Editing a minibinder against a Pseudonocardia YybH family protein

A leucine on a beta strand is the landmark of this site, on a YybH family protein from Pseudonocardia. It offers a binder both a hydrophobic side chain and a backbone available for hydrogen bonding, and nearby runs a helix carrying several arginines. The binder is an 86-residue minibinder. All structures here, and every gain, loss or tie, are computed estimates rather than measurements.

Target sequence: MPPTSAEREVLRAIGAFTRAIEAHDVEGIVAAWDDQADTVVYQPEEDAAPLLSVAEIRAYAATLHSFFAHAHDVALLDKKVLFLDDRAAHVYLRFWCGLELASGRRIDGQIRQSFALVKRDDGWRIAHYHESRKTPGFDRPPHDP

Starting binder sequence: MRTSEEIMKKIRKIMSKMMRYGFPPSVPSKFDKASLEENLKYMLDLIDSDDSDDSDDSDDKELKKVLKENKSEIEELLKELEKLSQ

In silico complex, binder last:
């Protein structure tokens, strides 16, 4: 039942990133990312195009206070950890949450998160993050196998 | 009176708090009384592992703090699960 030591190390890196987002902690957000890779990818759900560098991630993080206030009623629905080898991992998370934007608008629902992480000398770092929601009104009909 | 759905939602909220510190157990996809009871008991065991000699990690301290703050709810949820089997 408890996570393995390796799984826990990967999840701690994601946890640090998540807490930094919730705190609007620009340094904490940036610190979670791999700064040695040629490419990183951060795809926010609200943007059509991804952030492709640590510099772009820093600029994005600096704007969070003007856009995102906090998340509430967060409930973990799925967690899958896949090790590709001892230095590379993929994590899938799915949450239900209520987002409150800085405008006061609320957006409730499920959010899906995919992480690719690499293990560096100083710990696990995020190289790719993608978040998405189920498209409203776009449902697959029940399938009769 | 709490439904199995409401109990499960509350358990999943506690699990999401544990996730912040690298520590969700397996997450049930459906209601499973035995699995949920096992998860709640495991959370209580983490609280009662007050021999924190093996935890110099600030994340472990914060995890225990979060679980201690939710101890009464964890205990109540465990009791409610037991009632549902009757």
């Amino acid at each position: 039942m408890p996570p393995t030591s390796a799984e826990r190390e990967v999840l701690r890196a994601i946890g640090a990133f998540t807490r930094a987002i919730e705190a609007h902690d620009v340094e904490g957000i940036v610190a979670a990312w791999d700064d040695q890779a040629d490419t990183v990818v951060y795809q926010p759900e609200e943007d059509a195009a991804p952030l492709l560098s640590v510099a772009e991630i820093r600029a994005y993080a600096a704007t969070l206070h003007s856009f995102f206030a906090h998340a509430h009623d967060v409930a973990l629905l799925d967690k899958k950890v896949l090790f590709l080898d001892d230095r590379a991992a993929h994590v899938y998370l799915r949450f239900w949450c209520g987002l409150e934007l800085a405008s006061g608008r609320r957006i409730d629902g499920q959010i899906r998160q995919s992480f690719a992480l690499v293990k560096r000398d100083d710990g696990w770092r995020i190289a790719h993050y993608h978040e998405s929601r189920k498209t409203p009104g776009f449902d697959r009909p029940p399938h009769d196998p | 009176m709490r439904t199995s759905e409401e109990i499960m939602k509350k358990i999943r909220k506690i699990m999401s708090k544990m996730m912040r510190y690298g520590f969700p157990p397996s997450v049930p996809s459906k209601f499973d009384k035995a699995s949920l009871e096992e998860n709640l008991k495991y959370m209580l065991d983490l609280i009662d592992s007050d021999d924190s000699d093996d935890s110099d990690d600030s994340d472990d301290k914060e995890l225990k703090k979060v679980l201690k703050e939710n101890k009464s709810e964890i205990e109540e949820l465990l009791k409610e699960l037991e009632k549902l089997s009757q």

That leucine is the target's Leu76. The binder lays its first helix and the following loop against it, while acidic residues in its third helix face the target's arginines. Each trial makes one edit to the parent sequence, meaning the best design up to that point. Edits always refer to binder residues.

Trial 1 is Arg20Asn, and predicted binding is weaker. The binder's Arg20, late in the first helix, packs against the target's Thr18, Arg19 and Glu22, forms a salt bridge with that glutamate and makes a backbone hydrogen bond to Arg19. The shorter, neutral asparagine keeps only the hydrogen bond, and the binder's Lys13 also loses its packing on the target's Ala75. In this sequence, those losses plausibly account for the drop.

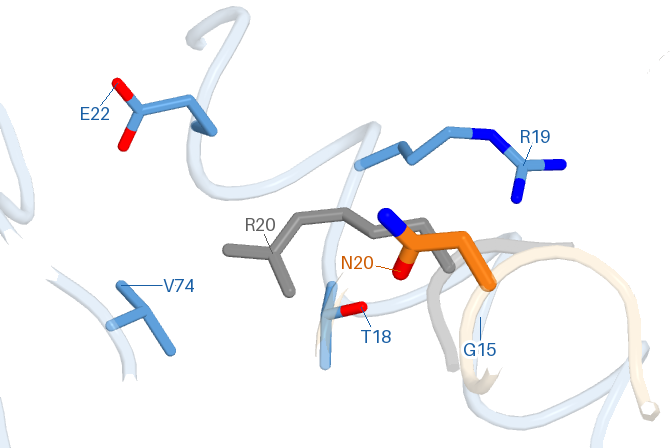
Arg20Asn beside the target's Thr18, Arg19 and Glu22, with the old side chain in gray, the new one in orange and target residues in blue. These views use one predicted model apiece and draw its polar contacts as dashes; the discussion ignores those that don't recur across predictions.

Trial 2, Tyr21Ile, ranks lower. Tyr21 ends the first helix and rests on the target's Arg19, a natural pairing because an aromatic ring can lie along an arginine side chain. Isoleucine only grazes the target's Arg12 and Arg19, and the binder's Arg20 stops packing on Arg19 too.

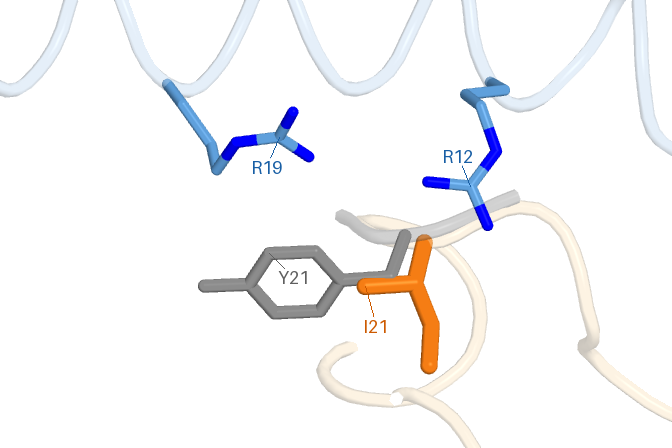
Tyr21Ile with the target's Arg12 and Arg19.

With Gly22Ala in trial 3, predicted affinity decreases sharply. Gly22 begins the loop after the first helix and only brushes the target's Pro3, Arg8, Leu11 and Arg12. The alanine variant cannot be placed reliably on the target, so there are no new contacts to read. Glycine may be needed for a backbone turn that other residues find difficult, or because space is tight.

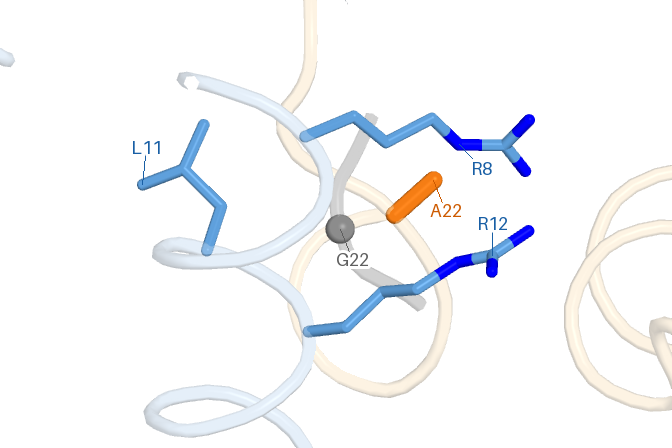
Gly22Ala, laid onto the earlier design's pose, near the target's Arg8, Leu11 and Arg12.

Trial 4 tries Tyr21Asn, which gives weaker predicted binding. The small polar side chain gives up tyrosine's packing on the target's Arg19 and makes only slight contact with its Arg12. Arg19 also loses packing from the binder's Arg20 and a salt bridge from the binder's Asp59, suggesting that the ring helps hold it in place for its other partners.

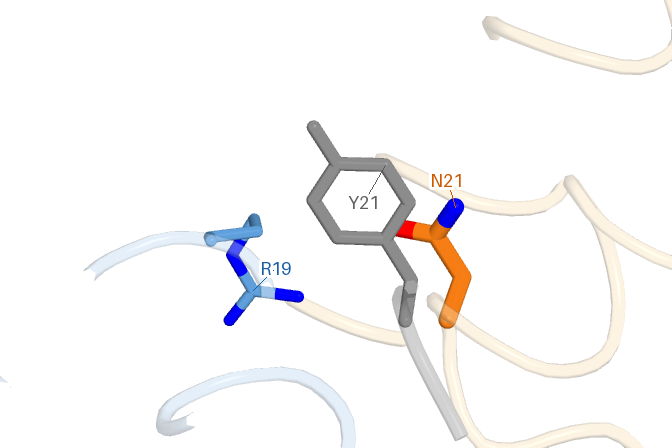
Tyr21Asn next to the target's Arg19.

Tyr21Leu, in trial 5, ranks lower as well. Leucine hardly reaches the target's Arg12 and Arg19. The binder's Arg12 gains hydrogen bonds to the backbone of the target's Leu76 and Leu77, but the binder's Arg20 loses packing on Glu22, its Pro25 a hydrogen bond to Lys79, and its Asp59 the salt bridge to Arg19. Since aliphatic and polar replacements both fall short, tyrosine's reach and flat face probably matter more than hydrophobicity alone.

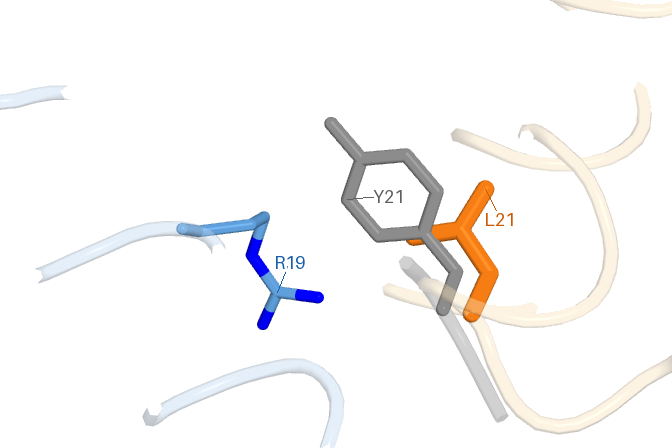
Tyr21Leu next to the target's Arg19.

Trial 6 is Pro24Ser, and predicted affinity is essentially unchanged. In the binder's loop, Pro24 packs on the target's Leu11, Leu76 and Lys79, and its backbone hydrogen bonds to Lys79. Serine keeps that bond and loses the packing, while the binder's Arg12 adds hydrogen bonds to the backbone of the target's Leu76 and Leu77. The changes may offset each other. With no improvement so far, the starting design remains the parent sequence.

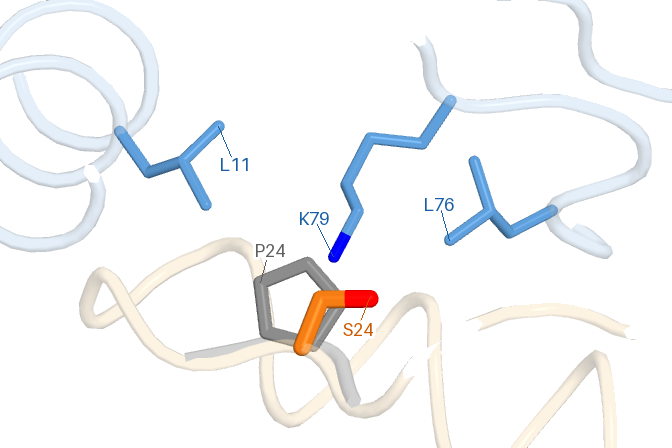
Pro24Ser with the target's Leu11, Leu76 and Lys79.

For Ser16Ala in trial 7, predicted binding is stronger. The binder's Ser16, in the first helix, sits against the target's Val74, Ala75, Leu76 and Phe95 and hydrogen bonds to the Val74 backbone. Alanine gives up the bond but keeps all the packing. A likely reading is that a methyl group suits this hydrophobic patch better than a hydroxyl, which is costly to strip of water, and alanine also favors a helix. The edit joins the parent sequence.

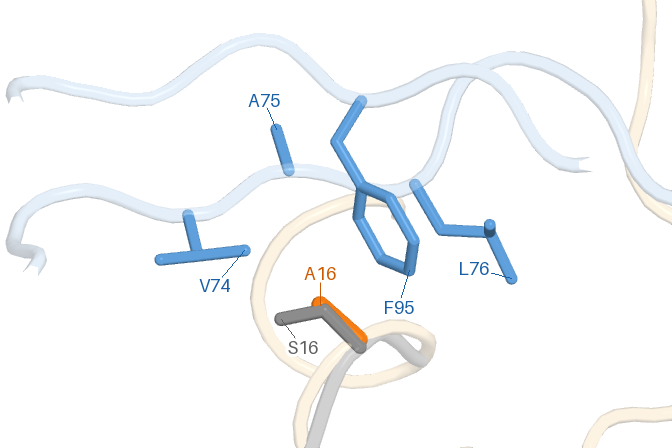
Ser16Ala against the target's Val74, Ala75, Leu76 and Phe95.

Trial 8, Ser26Pro, ranks about level with the parent sequence. Both serine and proline make only glancing contact from this loop position with the target's Met1. Any stiffening of the loop brings no evident benefit, and serine stays.

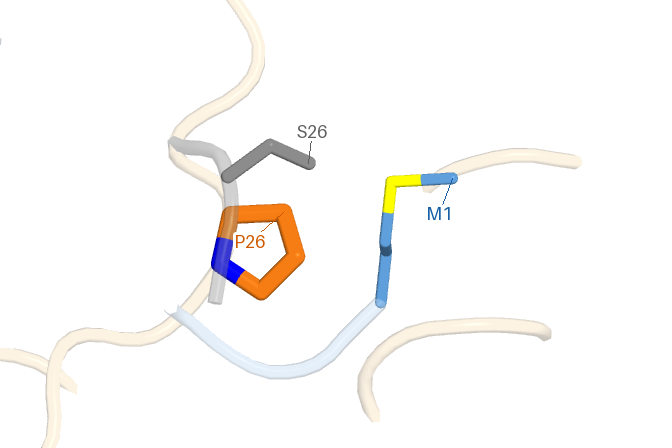
Ser26Pro near the target's Met1.

Asp57Glu in trial 9 leaves predicted affinity about the same. Asp57, in the binder's third helix, forms a salt bridge with the target's Arg12, whereas the longer glutamate finds no consistent contact. The bridge seems dispensable, perhaps because the binder's Asp60 can pair with the same arginine. The edit is not kept.

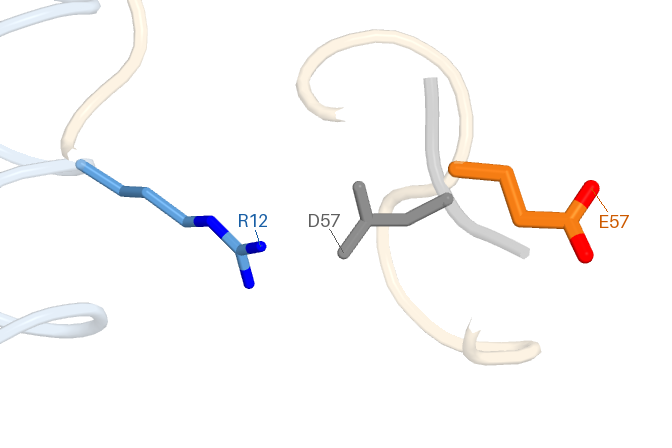
Asp57Glu with the target's Arg12.

Trial 10 makes Lys9Met, and predicted affinity increases. This position in the first helix just skims the target's Ala75, whichever residue it holds. Elsewhere, the binder's Met19 gains packing on the target's Ile14, and its Phe23 loses packing on the target's Pro3. Removing a charge may help the helix settle, but the contacts do not really explain the gain. The parent sequence now carries Met9 and Ala16.

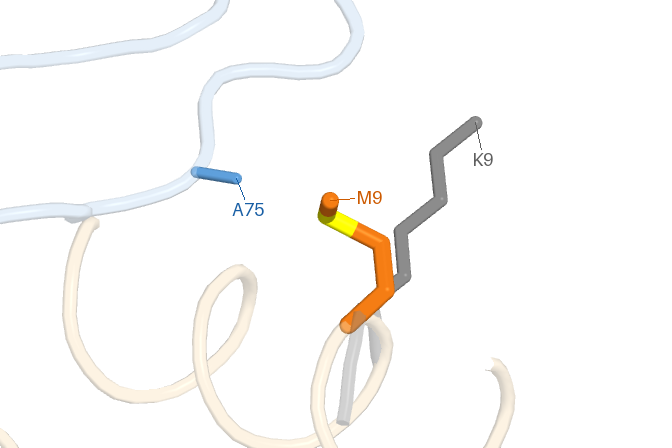
Lys9Met near the target's Ala75.

Ala16Glu, in trial 11, ranks lower. Glutamate still packs on the target's Val74 and Phe95 but loses Ala75, and the surroundings rearrange. The binder's Met19 trades the target's Ile14 for Leu76 and Phe95, and its Gly22 gains a backbone hydrogen bond to the target's Arg8. The binder's Pro24 loses both its packing on Leu76 and its hydrogen bond to Lys79. A larger, charged side chain is probably a poor match for this snug nonpolar spot.

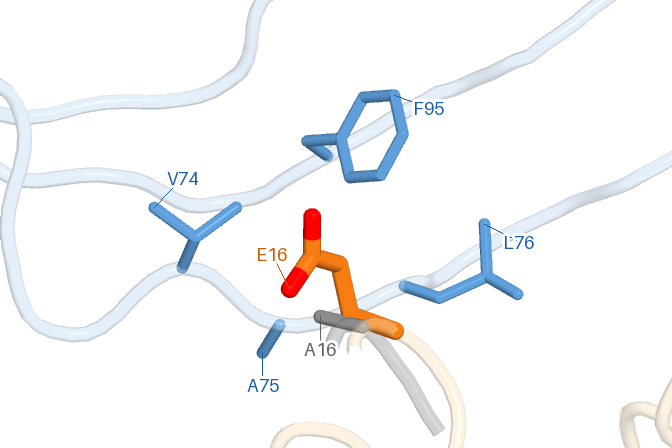
Ala16Glu against the target's Val74, Ala75, Leu76 and Phe95.

In trial 12, Phe23Leu makes no real difference to predicted binding. Leucine packs on the target's Arg8 from the loop just as phenylalanine does, so this arginine contact does not appear to need a ring. The parent sequence keeps Phe23.

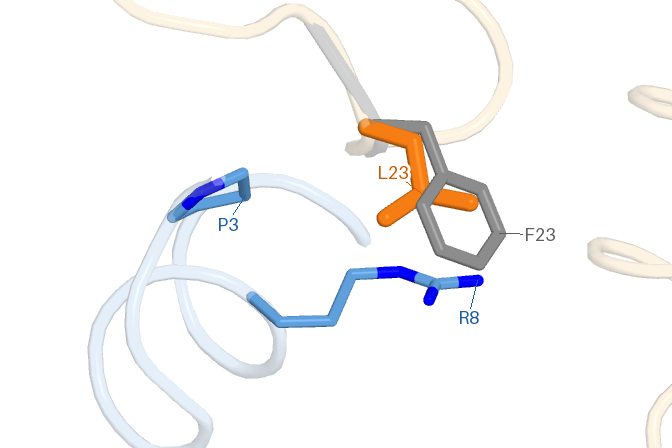
Phe23Leu with the target's Pro3 and Arg8.

Trial 13 is Asn39Asp, which ranks about the same. Asn39, in the binder's second helix, lightly touches the target's Met1, and aspartate has no lasting contact. The binder's Arg20 picks up packing on the target's Thr18, to no evident effect. The position looks peripheral, and the edit is left out.

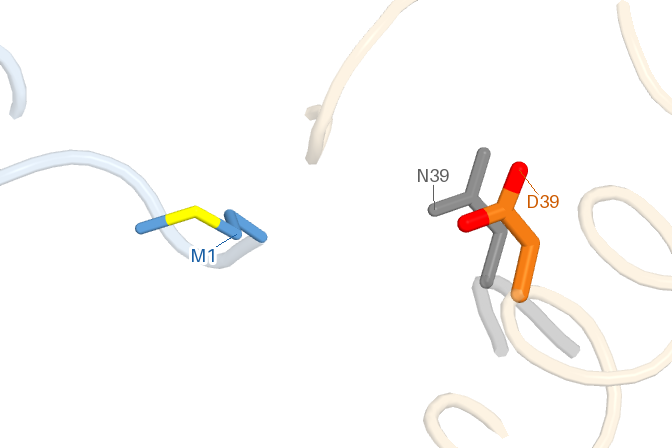
Asn39Asp near the target's Met1.

Gly22Gln in trial 14 makes predicted binding much weaker. Where glycine sits lightly beside the target's Pro3, Arg8, Leu11 and Arg12, glutamine leaves the binder without a dependable modelled position. A long polar side chain thus meets the same trouble as a methyl group, which points to the presence of a side chain more than to its chemistry.

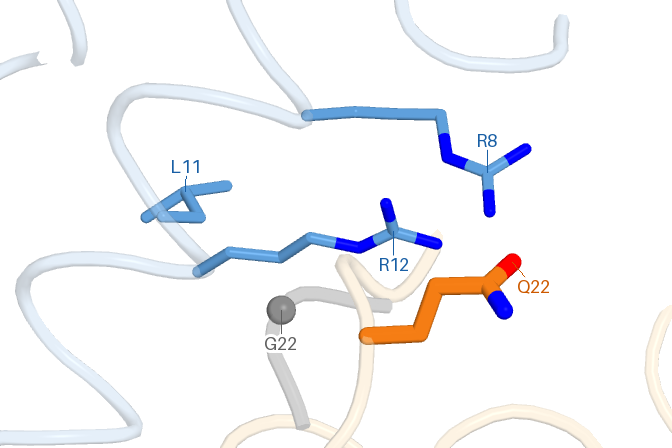
Gly22Gln near the target's Arg8, Leu11 and Arg12.

Trial 15 is the reversal Ala16Ser, and predicted affinity decreases. Serine restores the hydrogen bond to the target's Val74 backbone and adds packing on Leu76. The binder's Tyr21 and Gly22 gain backbone hydrogen bonds to the target's Arg8, and its Phe23 regains Pro3. Against that, the binder's Met19 loses packing on Ile14, its Pro24 packing on Leu76, and its Ser26 a backbone hydrogen bond with Met1. Alanine is therefore preferred with either lysine or methionine at binder position 9, and extra hydrogen bonds do not guarantee a better design.

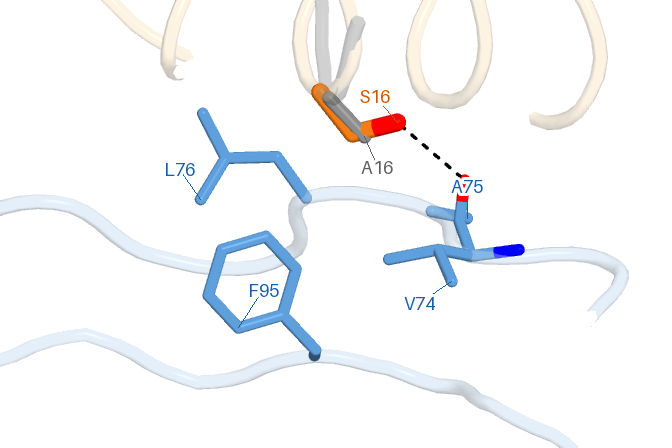
Ala16Ser against the target's Val74, Ala75, Leu76 and Phe95.

With Val27Ile in trial 16, predicted binding holds roughly steady. The binder's Val27 packs from the loop onto the target's Leu76 and Leu77, while isoleucine, despite its extra carbon, touches them only lightly. Added bulk buys nothing here, so valine stays.

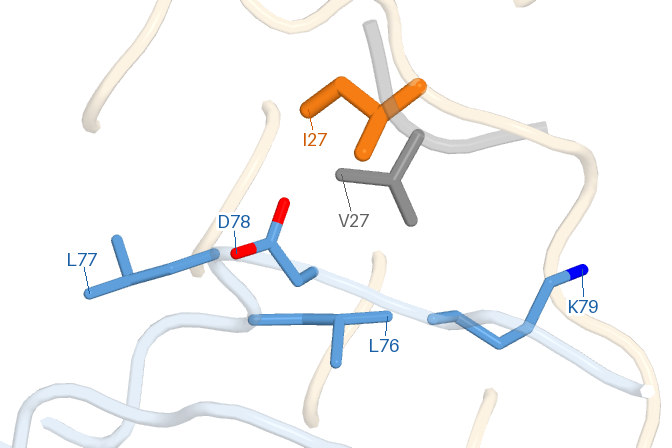
Val27Ile along the target's Leu76, Leu77, Asp78 and Lys79.

Trial 17, Gly22Met, ranks far lower. Methionine turns glycine's faint contact with the target's Pro3 into real packing, and the binder's Phe23 gains packing on the target's Leu11 and Lys79. However, the binder's Ser26 loses its hydrogen bonds to the target's Met1. Together with the alanine and glutamine results, this suggests that a side chain here disturbs the loop by more than new packing can repay.

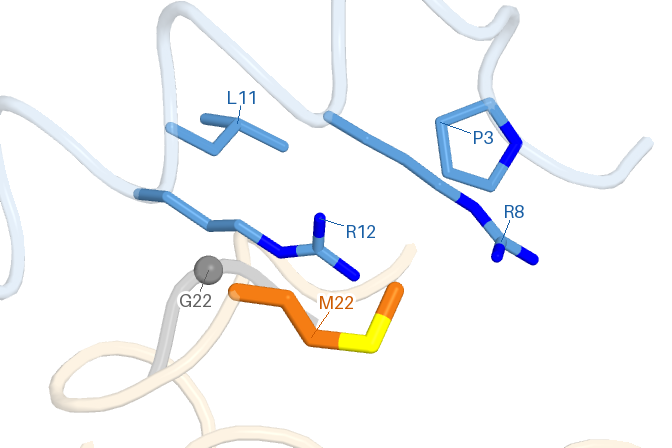
Gly22Met with the target's Pro3, Arg8, Leu11 and Arg12.

Asp59Glu, in trial 18, produces little change in predicted affinity. Asp59, in the binder's third helix, forms a salt bridge with the target's Arg19. Glutamate keeps it and also reaches the target's Arg12, with packing and a salt bridge, while the binder's Phe23 gains packing on the target's Pro3. Exposed salt bridges compete with water, which may be why the additions count for so little. The edit is not carried forward.

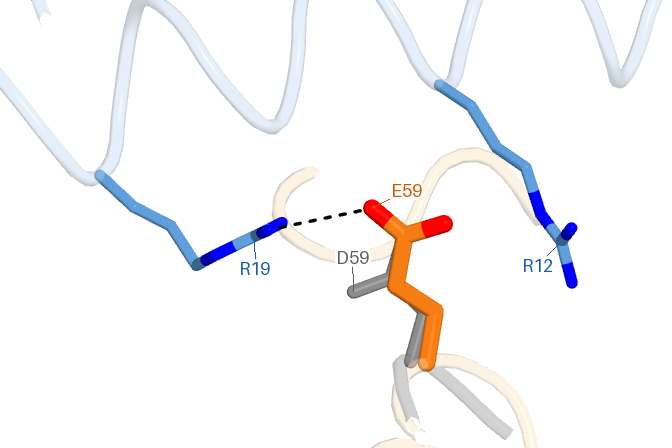
Asp59Glu with the target's Arg12 and Arg19.

Trial 19 returns to Arg20Asn, and predicted binding is stronger. Asparagine again gives up the salt bridge with the target's Glu22, but this time it keeps its packing on the target's Arg19 as well as the backbone hydrogen bond. With that packing preserved, removing a positive charge beside Arg19 may be worth more than the bridge. The same edit ranked lower before Met9 and Ala16 were present, and the trials do not show which of them changes the balance. Asn20 is kept.

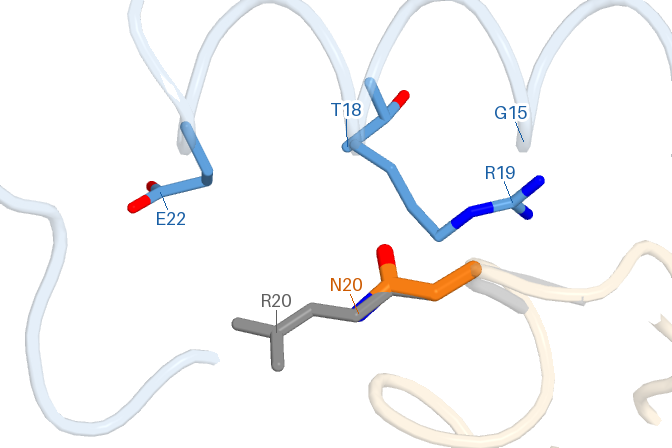
Arg20Asn with the target's Gly15, Thr18, Arg19 and Glu22.

The best design overall combines Lys9Met, Ser16Ala and Arg20Asn. It ranks far higher than the starting design, and its interface is predicted with confidence.

Final binder sequence: MRTSEEIMMKIRKIMAKMMNYGFPPSVPSKFDKASLEENLKYMLDLIDSDDSDDSDDSDDKELKKVLKENKSEIEELLKELEKLSQ

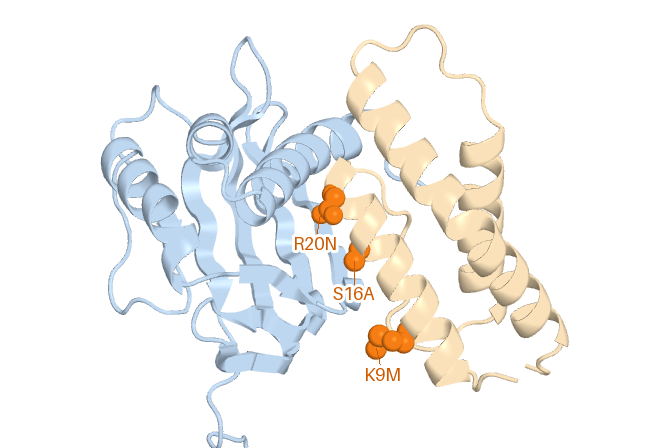
The whole final complex, with the target in pale blue, the binder in pale orange and side chains that differ from the start as orange spheres.

For this target, the predictions favor a helix laid against the surface around Leu76. Binder position 16 does best with small, nonpolar alanine facing the target's Val74, Ala75, Leu76 and Phe95, rather than serine or glutamate. Around it, the binder's Arg12 and Met15 pack on Leu76, its Lys13 pairs with Asp73, and its Met19 covers Leu11, Ile14 and Leu93, although none of these was edited. Methionine is favored over lysine at binder position 9, for unclear reasons.

At the end of that helix, the predictions favor the binder's Tyr21 against the target's Arg19, followed by glycine at position 22. Avoid aliphatic or small polar replacements for the tyrosine, and above all avoid adding a side chain at the glycine. Asparagine at binder position 20 is favored only in the sequence carrying Met9 and Ala16. The rest of the loop, whose backbone hydrogen bonds to the target's Lys79 and Met1, tolerates the edits tried, as do the acidic residues facing the target's arginines, but lengthening those acids brings no predicted gain.